Side-chain replacements in a minibinder for a bacterial chemotaxis transducer

The target is a bacterial methyl-accepting chemotaxis sensory transducer, or one domain of it: MGLFDSFKKNSSAAPAATTANNPDTQELDFMSAIEAHVRWKVRLENYIDGNNAEKLDPDIVCQDNQCILGKWIYGAGQKYKDNPLFEEIRVVHTDFHKGAAQIIRMSDAGEKTAAMDMVQRGDHYKNSQRIKSKLARLHIELKGGEE

The starting design is an 89-residue helical minibinder: NKKKKRIEKLERKIKRLKKLLETLKKKLYEHPKDQKKYLEEFLDVNDEVMADDDDDDDDDVSEDQNILDEVWLKLFRKFVEIVDEVLSQ

This is the structural model for those sequences.
């Protein structure tokens, strides 16, 4: 199973200097949004274990409008607000952020075993899987485009 | 040996995911008018594979989930590239 390639992920990454536009007013980078949410599990585990000096503020984490996906949902993504899949994503995404904040609060209160159980066996992992699946399906819908 | 069985199950899931991507590429080549259908079928099977690790023992170690997620992200990046290529027209 040593299938993780040793490889360079990027060619030279000199993207064009089109920094005049705010990315959250344009198309969602679905892969980046998916990746960000998948990585929360390890991020929370490390926080609870103290393996990493990262400080997480649950009052900020609970806000579902600060991440890449959240900025898109409440910004440029609003043109899809009548799409049922878009609304499903919004709801699951809100629950994901609330759950992550609760895990952080439990850990900060000293309930680290319960916090870890929520990360590993609670709704956090299920919501992460739902976000991944629903975002992928939305990407197909928007690209395959009913126009 | 529980650890050995977990590793074998994880390896089978990874192999299935890689084969699923190869099957997708073949289907898209053979059926260029049904692209959306086969992209969605890929996701249906992927959902099934990922849900299957709910598991044989319920409270298993989450390390397998993290490993599978990392492999999944690499394969899924290729999937998204395929979507962008075939549905961009």
């Amino acid at each position: 199973m040593g299938l993780f390639d040793s490889f360079k992920k990027n060619s030279s990454a000199a993207p064009a200097a089109t920094t005049a536009n705010n990315p959250d007013t344009q198309e969602l980078d679905f892969m980046s949004a998916i990746e960000a949410h998948v990585r929360w599990k390890v991020r929370l585990e490390n926080y609870i274990d103290g393996n990493n000096a990262e400080k997480l503020d649950p009052d900020i984490v609970c806000q579902d409008n600060q991440c890449i996906l959240g900025k898109w949902i409440y910004g440029a993504g609003q043109k899809y607000k009548d799409n049922p899949l878009f609304e499903e994503i919004r709801v699951v995404h809100t629950d994901f952020h609330k759950g992550a904040a609760q895990i952080i609060r439990m850990s900060d209160a000293g309930e680290k075993t319960a916090a870890m159980d929520m990360v590993q066996r609670g709704d956090h992992y299920k919501n992460s899987q739902r976000i991944k699946s629903k975002l992928a399906r939305l990407h197909i819908e928007l690209k395959g485009g009913e126009e | 040996n529980k650890k050995k069985k977990r590793i074998e199950k994880l390896e089978r899931k990874i192999k299935r995911l890689k084969k699923l991507l190869e099957t997708l590429k073949k289907k898209l080549y053979e059926h260029p008018k049904d692209q959306k259908k086969y992209l969605e079928e890929f996701l249906d099977v992927n959902d099934e594979v990922m849900a299957d690790d709910d598991d044989d023992d319920d409270d298993d170690v989450s390390e397998d989930q993290n490993i599978l997620d990392e492999v999944w992200l690499k394969l899924f990046r290729k999937f998204v590239e395929i979507v962008d290529e075939v549905l961009s027209q």

Binder helix 2 lies against target Ala136, Arg137 and Ile140. Helix 3 covers target Met31, Ile34 and Val38, with polar contacts to target Lys41, Glu45, Lys132 and Lys143. All structures and outcomes here are computed predictions, not laboratory measurements. Each design changes one binder residue in the baseline, the best design so far.

1. Problem: What does phenylalanine in place of Ile14, in helix 1, do? Solution: Computed binding goes down. Neither residue keeps contact with the target, yet binder Lys36 and Leu87 lose their hold on target Ile140. The larger ring may disturb how the binder's helices fit together.

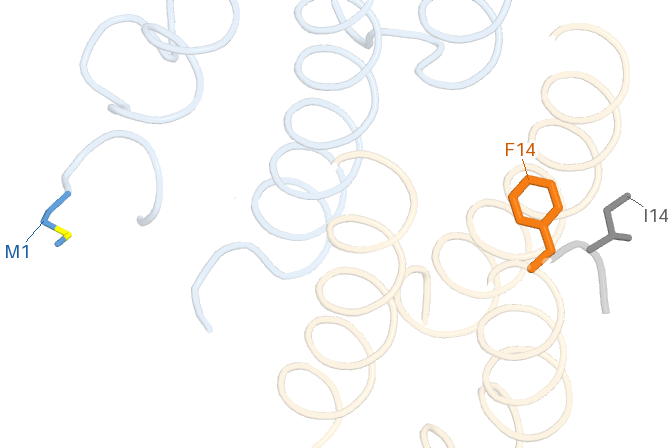
Phenylalanine in place of Ile14, with target Met1; close-ups show old side chains gray, new ones orange and target residues blue. These views use one predicted model apiece and draw its polar contacts as dashes; a bond that most other predictions lack is treated as absent in the text.

2. Problem: Does glutamate in place of Lys18, also in helix 1, matter? Solution: Computed binding holds about level. Neither side chain engages the target, so the reversed charge presumably has no partner there to attract or repel.

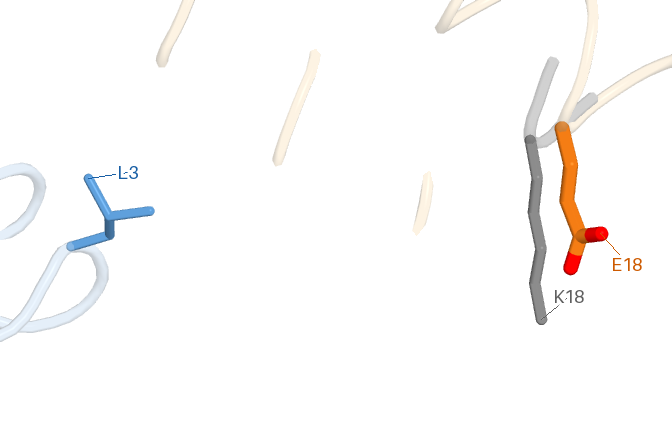
Glutamate in place of Lys18, with target Leu3.

3. Problem: What about glycine in place of Lys18? Solution: The calculation is largely indifferent. Glycine can loosen a helix, and binder Val83 and Leu87 slip from target Ile140 and Gly144, respectively, but position 18 stays outside the interface.

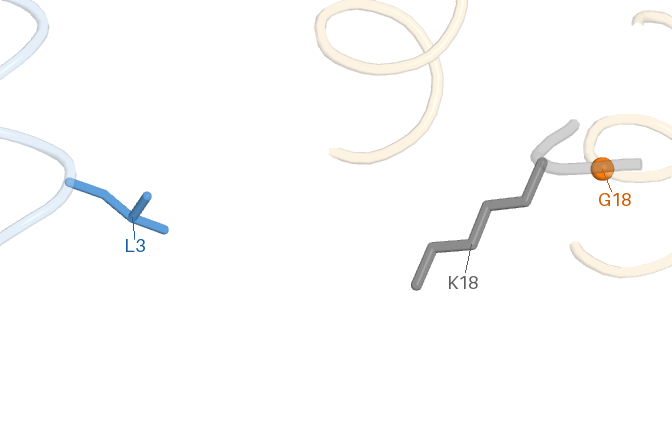
Glycine in place of Lys18, with target Leu3.

4. Problem: How does arginine in place of Ser62, in helix 3, fare? Solution: Computed binding hardly moves. Serine hydrogen-bonds to target Lys41, Glu45 and Gln120, whereas arginine forms salt bridges with target Glu45 and Asp49. One polar arrangement seems worth about as much as the other.

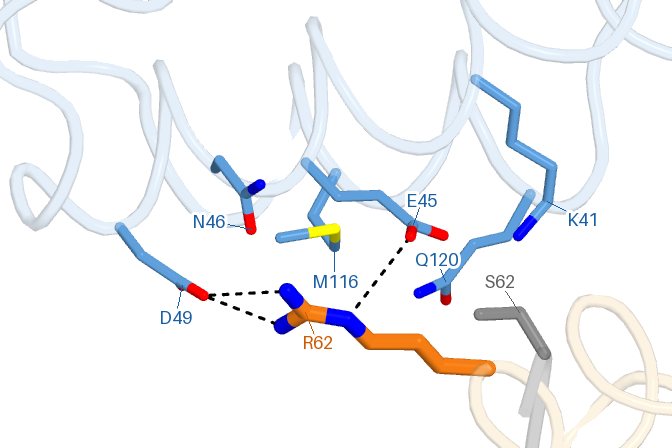
Arginine in place of Ser62, with target Lys41, Glu45, Asp49 and Gln120.

5. Problem: What follows from glutamate in place of Leu43, in helix 2? Solution: Computed binding goes up, and this design becomes the baseline. Leucine rests against target Ala136, Arg137 and Ile140; glutamate, in a shifted pose, forms salt bridges with target Lys134 and Arg137. An acid plausibly suits this basic patch, even though it approaches target Glu88 and binder Asp44 and Asp47 give up their bridges to target Arg137.

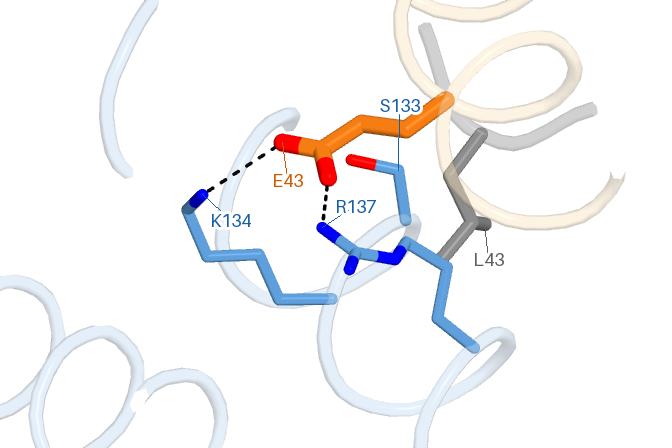
Glutamate in place of Leu43, the old binder overlaid on the new pose, with target Ser133, Lys134 and Arg137.

6. Problem: What happens with tyrosine in place of Asp69, in helix 3? Solution: It is strongly disfavored by the calculation. Aspartate touches target Val38, hydrogen-bonds to target Gln129 and pairs with target Lys132. The tyrosine design cannot be placed reliably, so lost charge and added bulk are only likely causes.

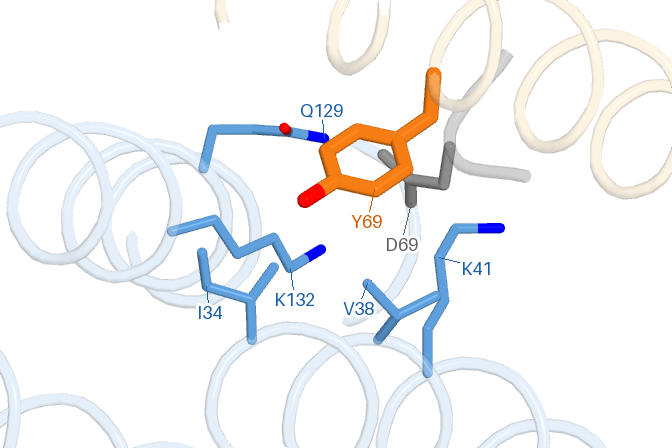
Tyrosine in place of Asp69, with target Val38, Gln129 and Lys132.

7. Problem: Does histidine in place of Asn46, in helix 2, make a difference? Solution: Computed binding stays much the same. Asparagine only grazes target Ser133, while histidine lies against it and hydrogen-bonds to target Gln129 and Lys132. Losses elsewhere, including binder Lys36's packing against target Glu141, may cancel the gain.

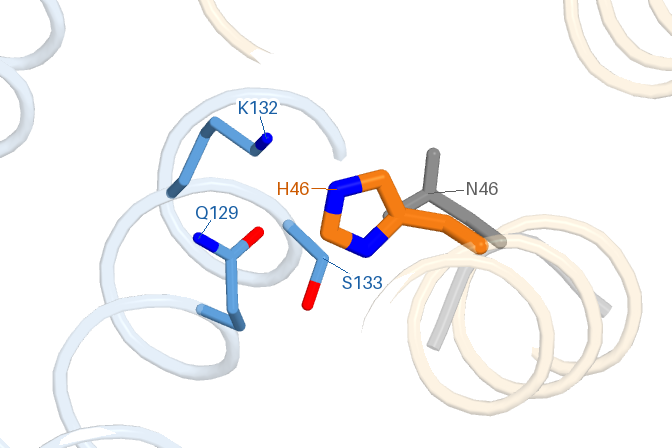
Histidine in place of Asn46, with target Gln129, Lys132 and Ser133.

8. Problem: What is the effect of glutamine in place of Asp84, late in helix 3? Solution: The calculation shows no clear preference. A salt bridge to target Lys143 becomes a hydrogen bond, with packing retained. A neutral polar partner apparently serves this lysine adequately.

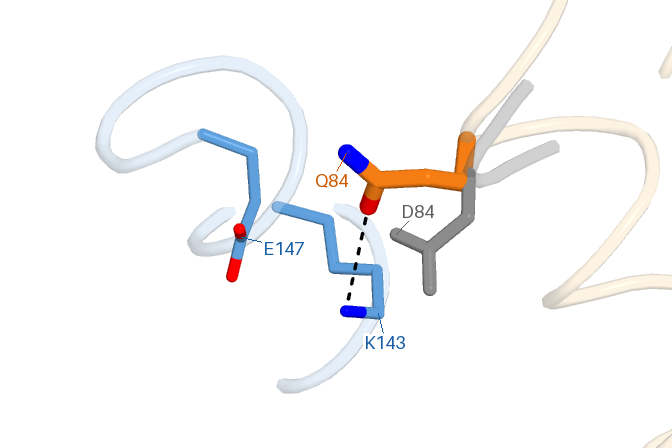
Glutamine in place of Asp84, with target Lys143 and Glu147.

9. Problem: How does tyrosine in place of Phe76, in helix 3, fare? Solution: It is favored by the calculation and joins Glu43 in the baseline. The ring keeps phenylalanine's contacts with target Met31, Ala136 and Ile140 and adds target Ile34. Hydrogen bonds also form to the target's His139 and Ala136 backbone, suggesting that the hydroxyl finds polar partners at the rim of a hydrophobic patch.

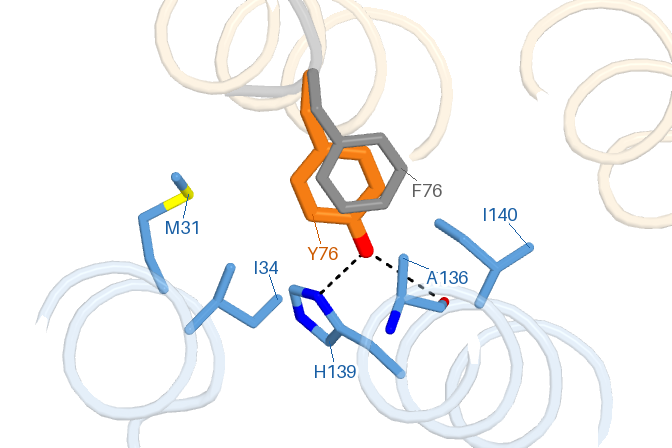
Tyrosine in place of Phe76, with target Met31, Ile34, Ala136, His139 and Ile140.

10. Problem: What does glycine in place of Ser62 do? Solution: Computed binding is essentially unchanged. Serine's side-chain hydrogen bonds vanish, but the backbone bond to target Lys41 survives. Binder Gln65 may compensate through new bonds to the target's Lys41 and Gln120 backbone.

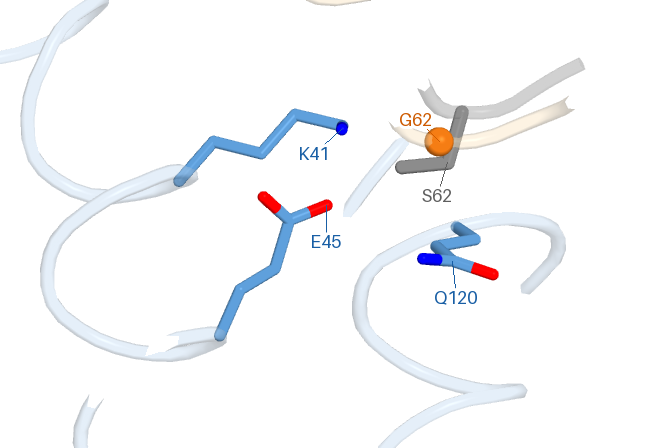
Glycine in place of Ser62, with target Lys41, Glu45 and Gln120.

11. Problem: Does alanine in place of Leu28, in helix 1, matter? Solution: Computed binding goes down sharply. Neither residue has a lasting target contact, so direct interactions cannot explain it. Helix 2 contacts rearrange, with binder Gln35 leaving target Ile140 and binder Leu39 leaving target Ala136; leucine may brace that helix from within.

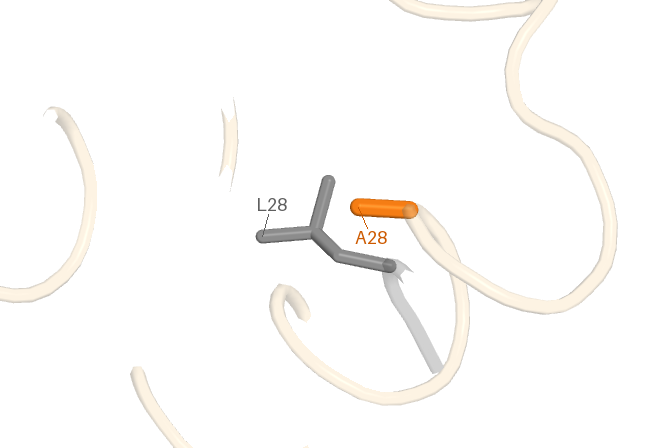
Alanine in place of Leu28, with no target residue near enough to draw.

12. Problem: What follows from lysine in place of Asp34, in the loop before helix 2? Solution: Computed binding remains about level. Aspartate has no regular target partner, and lysine merely brushes target Glu147, probably too lightly for the opposite charges to count.

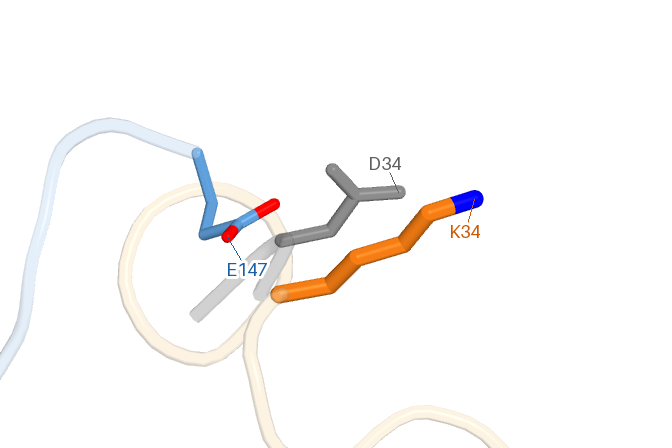
Lysine in place of Asp34, with target Glu147.

13. Problem: What about alanine in place of Ser62? Solution: The calculation rates the two alike. Alanine lacks the hydroxyl but keeps the backbone bond to target Lys41 and the packing against target Gln120. Together with arginine and glycine, it suggests that serine's side chain is dispensable.

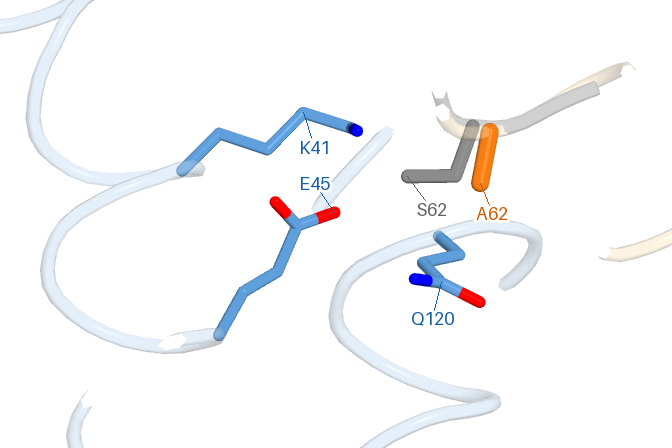
Alanine in place of Ser62, with target Lys41, Glu45 and Gln120.

14. Problem: What happens with isoleucine in place of Leu73, in helix 3? Solution: Little changes in computed binding. Isoleucine loses target Met31 but still lies against target Glu35 and Val38, so either hydrophobic shape seems sufficient.

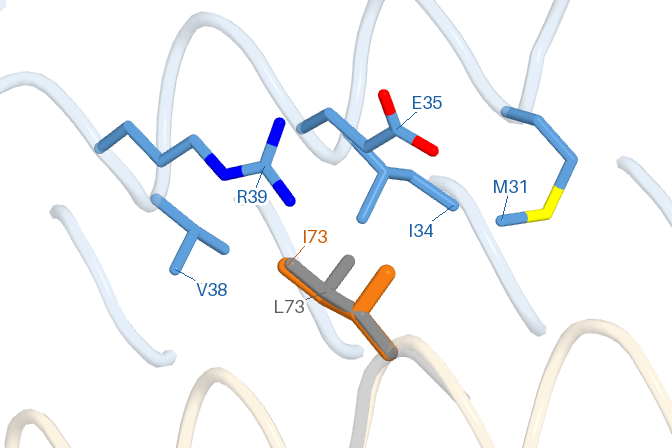
Isoleucine in place of Leu73, with target Met31, Glu35 and Val38.

15. Problem: What is the effect of tyrosine in place of Gln35, in helix 2? Solution: The calculation finds a near tie. Both residues contact target Ile140, and tyrosine adds a hydrogen bond to the backbone of target Gly144. Lost packing elsewhere, such as binder Leu39 against target Ala136, may offset it.

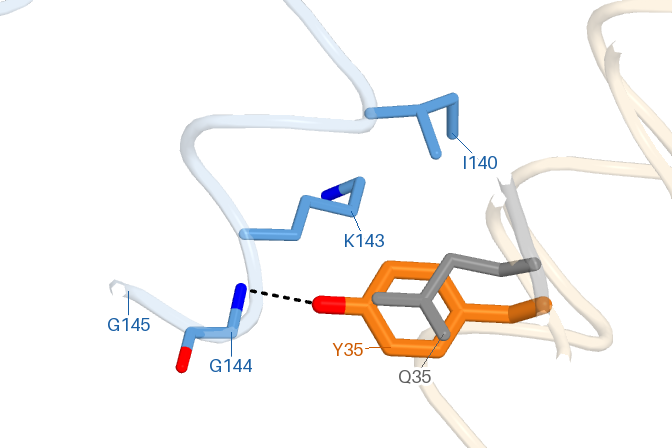
Tyrosine in place of Gln35, with target Ile140 and Gly144.

16. Problem: How does alanine in place of Asp84 fare? Solution: It is heavily disfavored by the calculation. Alanine loses the salt bridge to target Lys143 and scarcely reaches that residue; farther off, binder Glu70 loses its bridge to target Arg39. Since glutamine is tolerated, the need seems to be for reach and polarity more than charge.

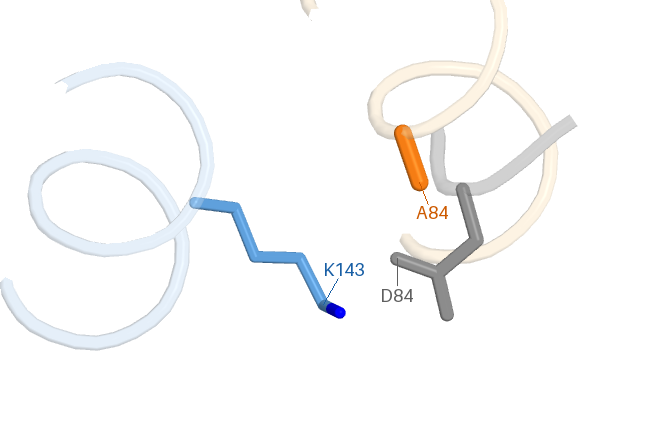
Alanine in place of Asp84, with target Lys143.

17. Problem: Does glutamine in place of Asn66, in helix 3, make a difference? Solution: Computed binding goes down steeply. Asparagine hydrogen-bonds to target Lys41 and Glu45 and rests on target Val42, while glutamine sustains none of this. One extra methylene probably carries the amide out of register with its partners.

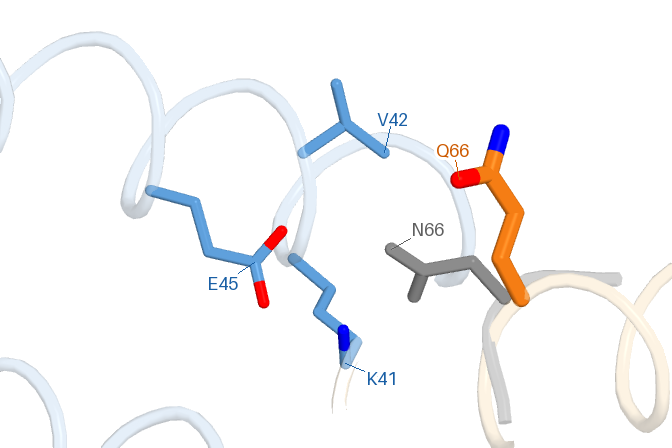
Glutamine in place of Asn66, with target Lys41, Val42 and Glu45.

18. Problem: What does leucine in place of Tyr76 do? Solution: The calculation disfavors it. Leucine still touches target Met31 and Ala136, but loses target Ile34 and Ile140 along with tyrosine's hydrogen bonds. Hydrophobic character alone appears unable to match a broad ring with a polar tip.

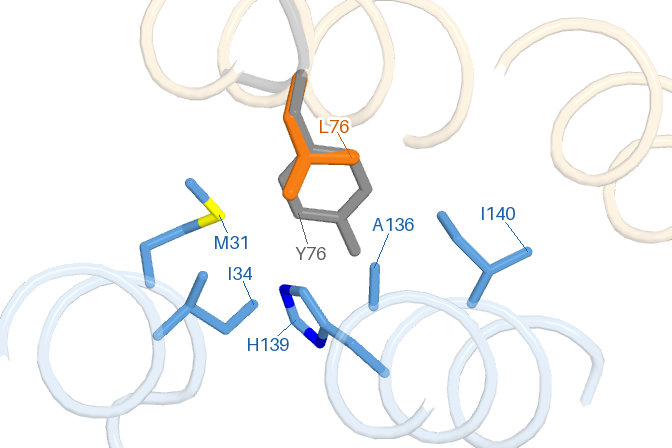
Leucine in place of Tyr76, with target Met31, Ile34, Ala136, His139 and Ile140.

19. Problem: What follows from serine in place of Glu43? Solution: Computed binding goes down. In this baseline glutamate hydrogen-bonds to target Ser133, without its earlier salt bridges, whereas serine only skims target Ser133, Ala136 and Ile140. Serine may lack the reach, and leucine the polarity, that this position rewards.

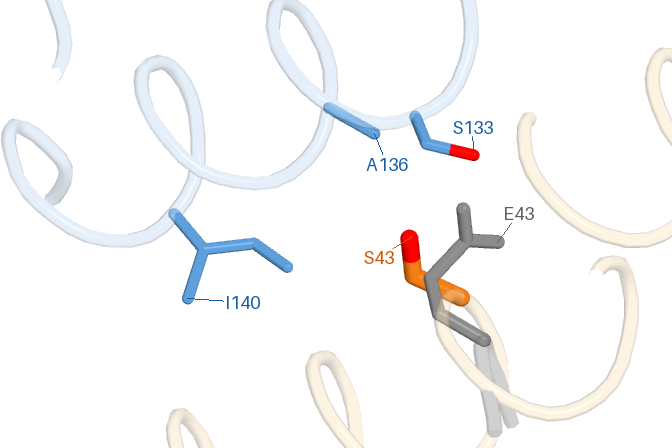
Serine in place of Glu43, the old binder overlaid on the new pose, with target Ser133, Ala136 and Ile140.

The best design overall is design 9, with glutamate in place of Leu43 and tyrosine in place of Phe76. Its computed binding is far above that of the starting design, and its sequence is: NKKKKRIEKLERKIKRLKKLLETLKKKLYEHPKDQKKYLEEFEDVNDEVMADDDDDDDDDVSEDQNILDEVWLKLYRKFVEIVDEVLSQ

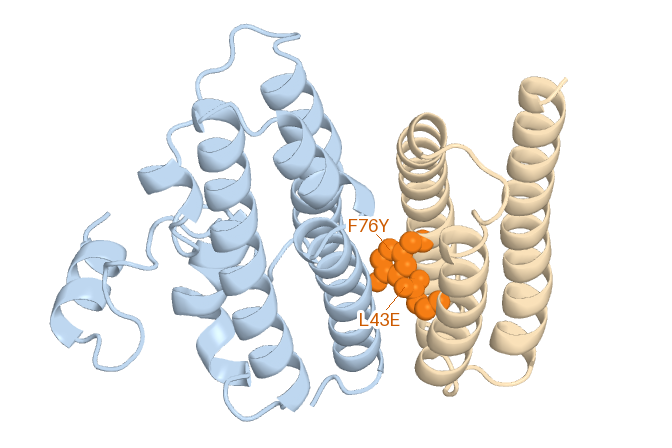
The final complex, target pale blue and binder pale orange, with the changed side chains Glu43 and Tyr76 as orange spheres.

Against this target, the predictions favor a hydrophobic center flanked by well-placed polar groups. In the binder, that means tyrosine at 76 to cover the patch around target Met31 and Ala136, with leucine or isoleucine at 73. They also favor asparagine at 66 for target Lys41 and Glu45, aspartate at 69 for target Lys132, aspartate or glutamine at 84 for target Lys143, and glutamate at 43 near target Ser133.

Binder positions 18, 34, 35, 46 and 62 tolerate the replacements tried, and added contacts among them bring no clear predicted gain. The calculation argues against lengthening Asn66, putting a bulky neutral ring at 69, or shrinking Glu43, Tyr76 or Asp84. It also favors keeping binder Ile14 and Leu28, which may support the interface from behind.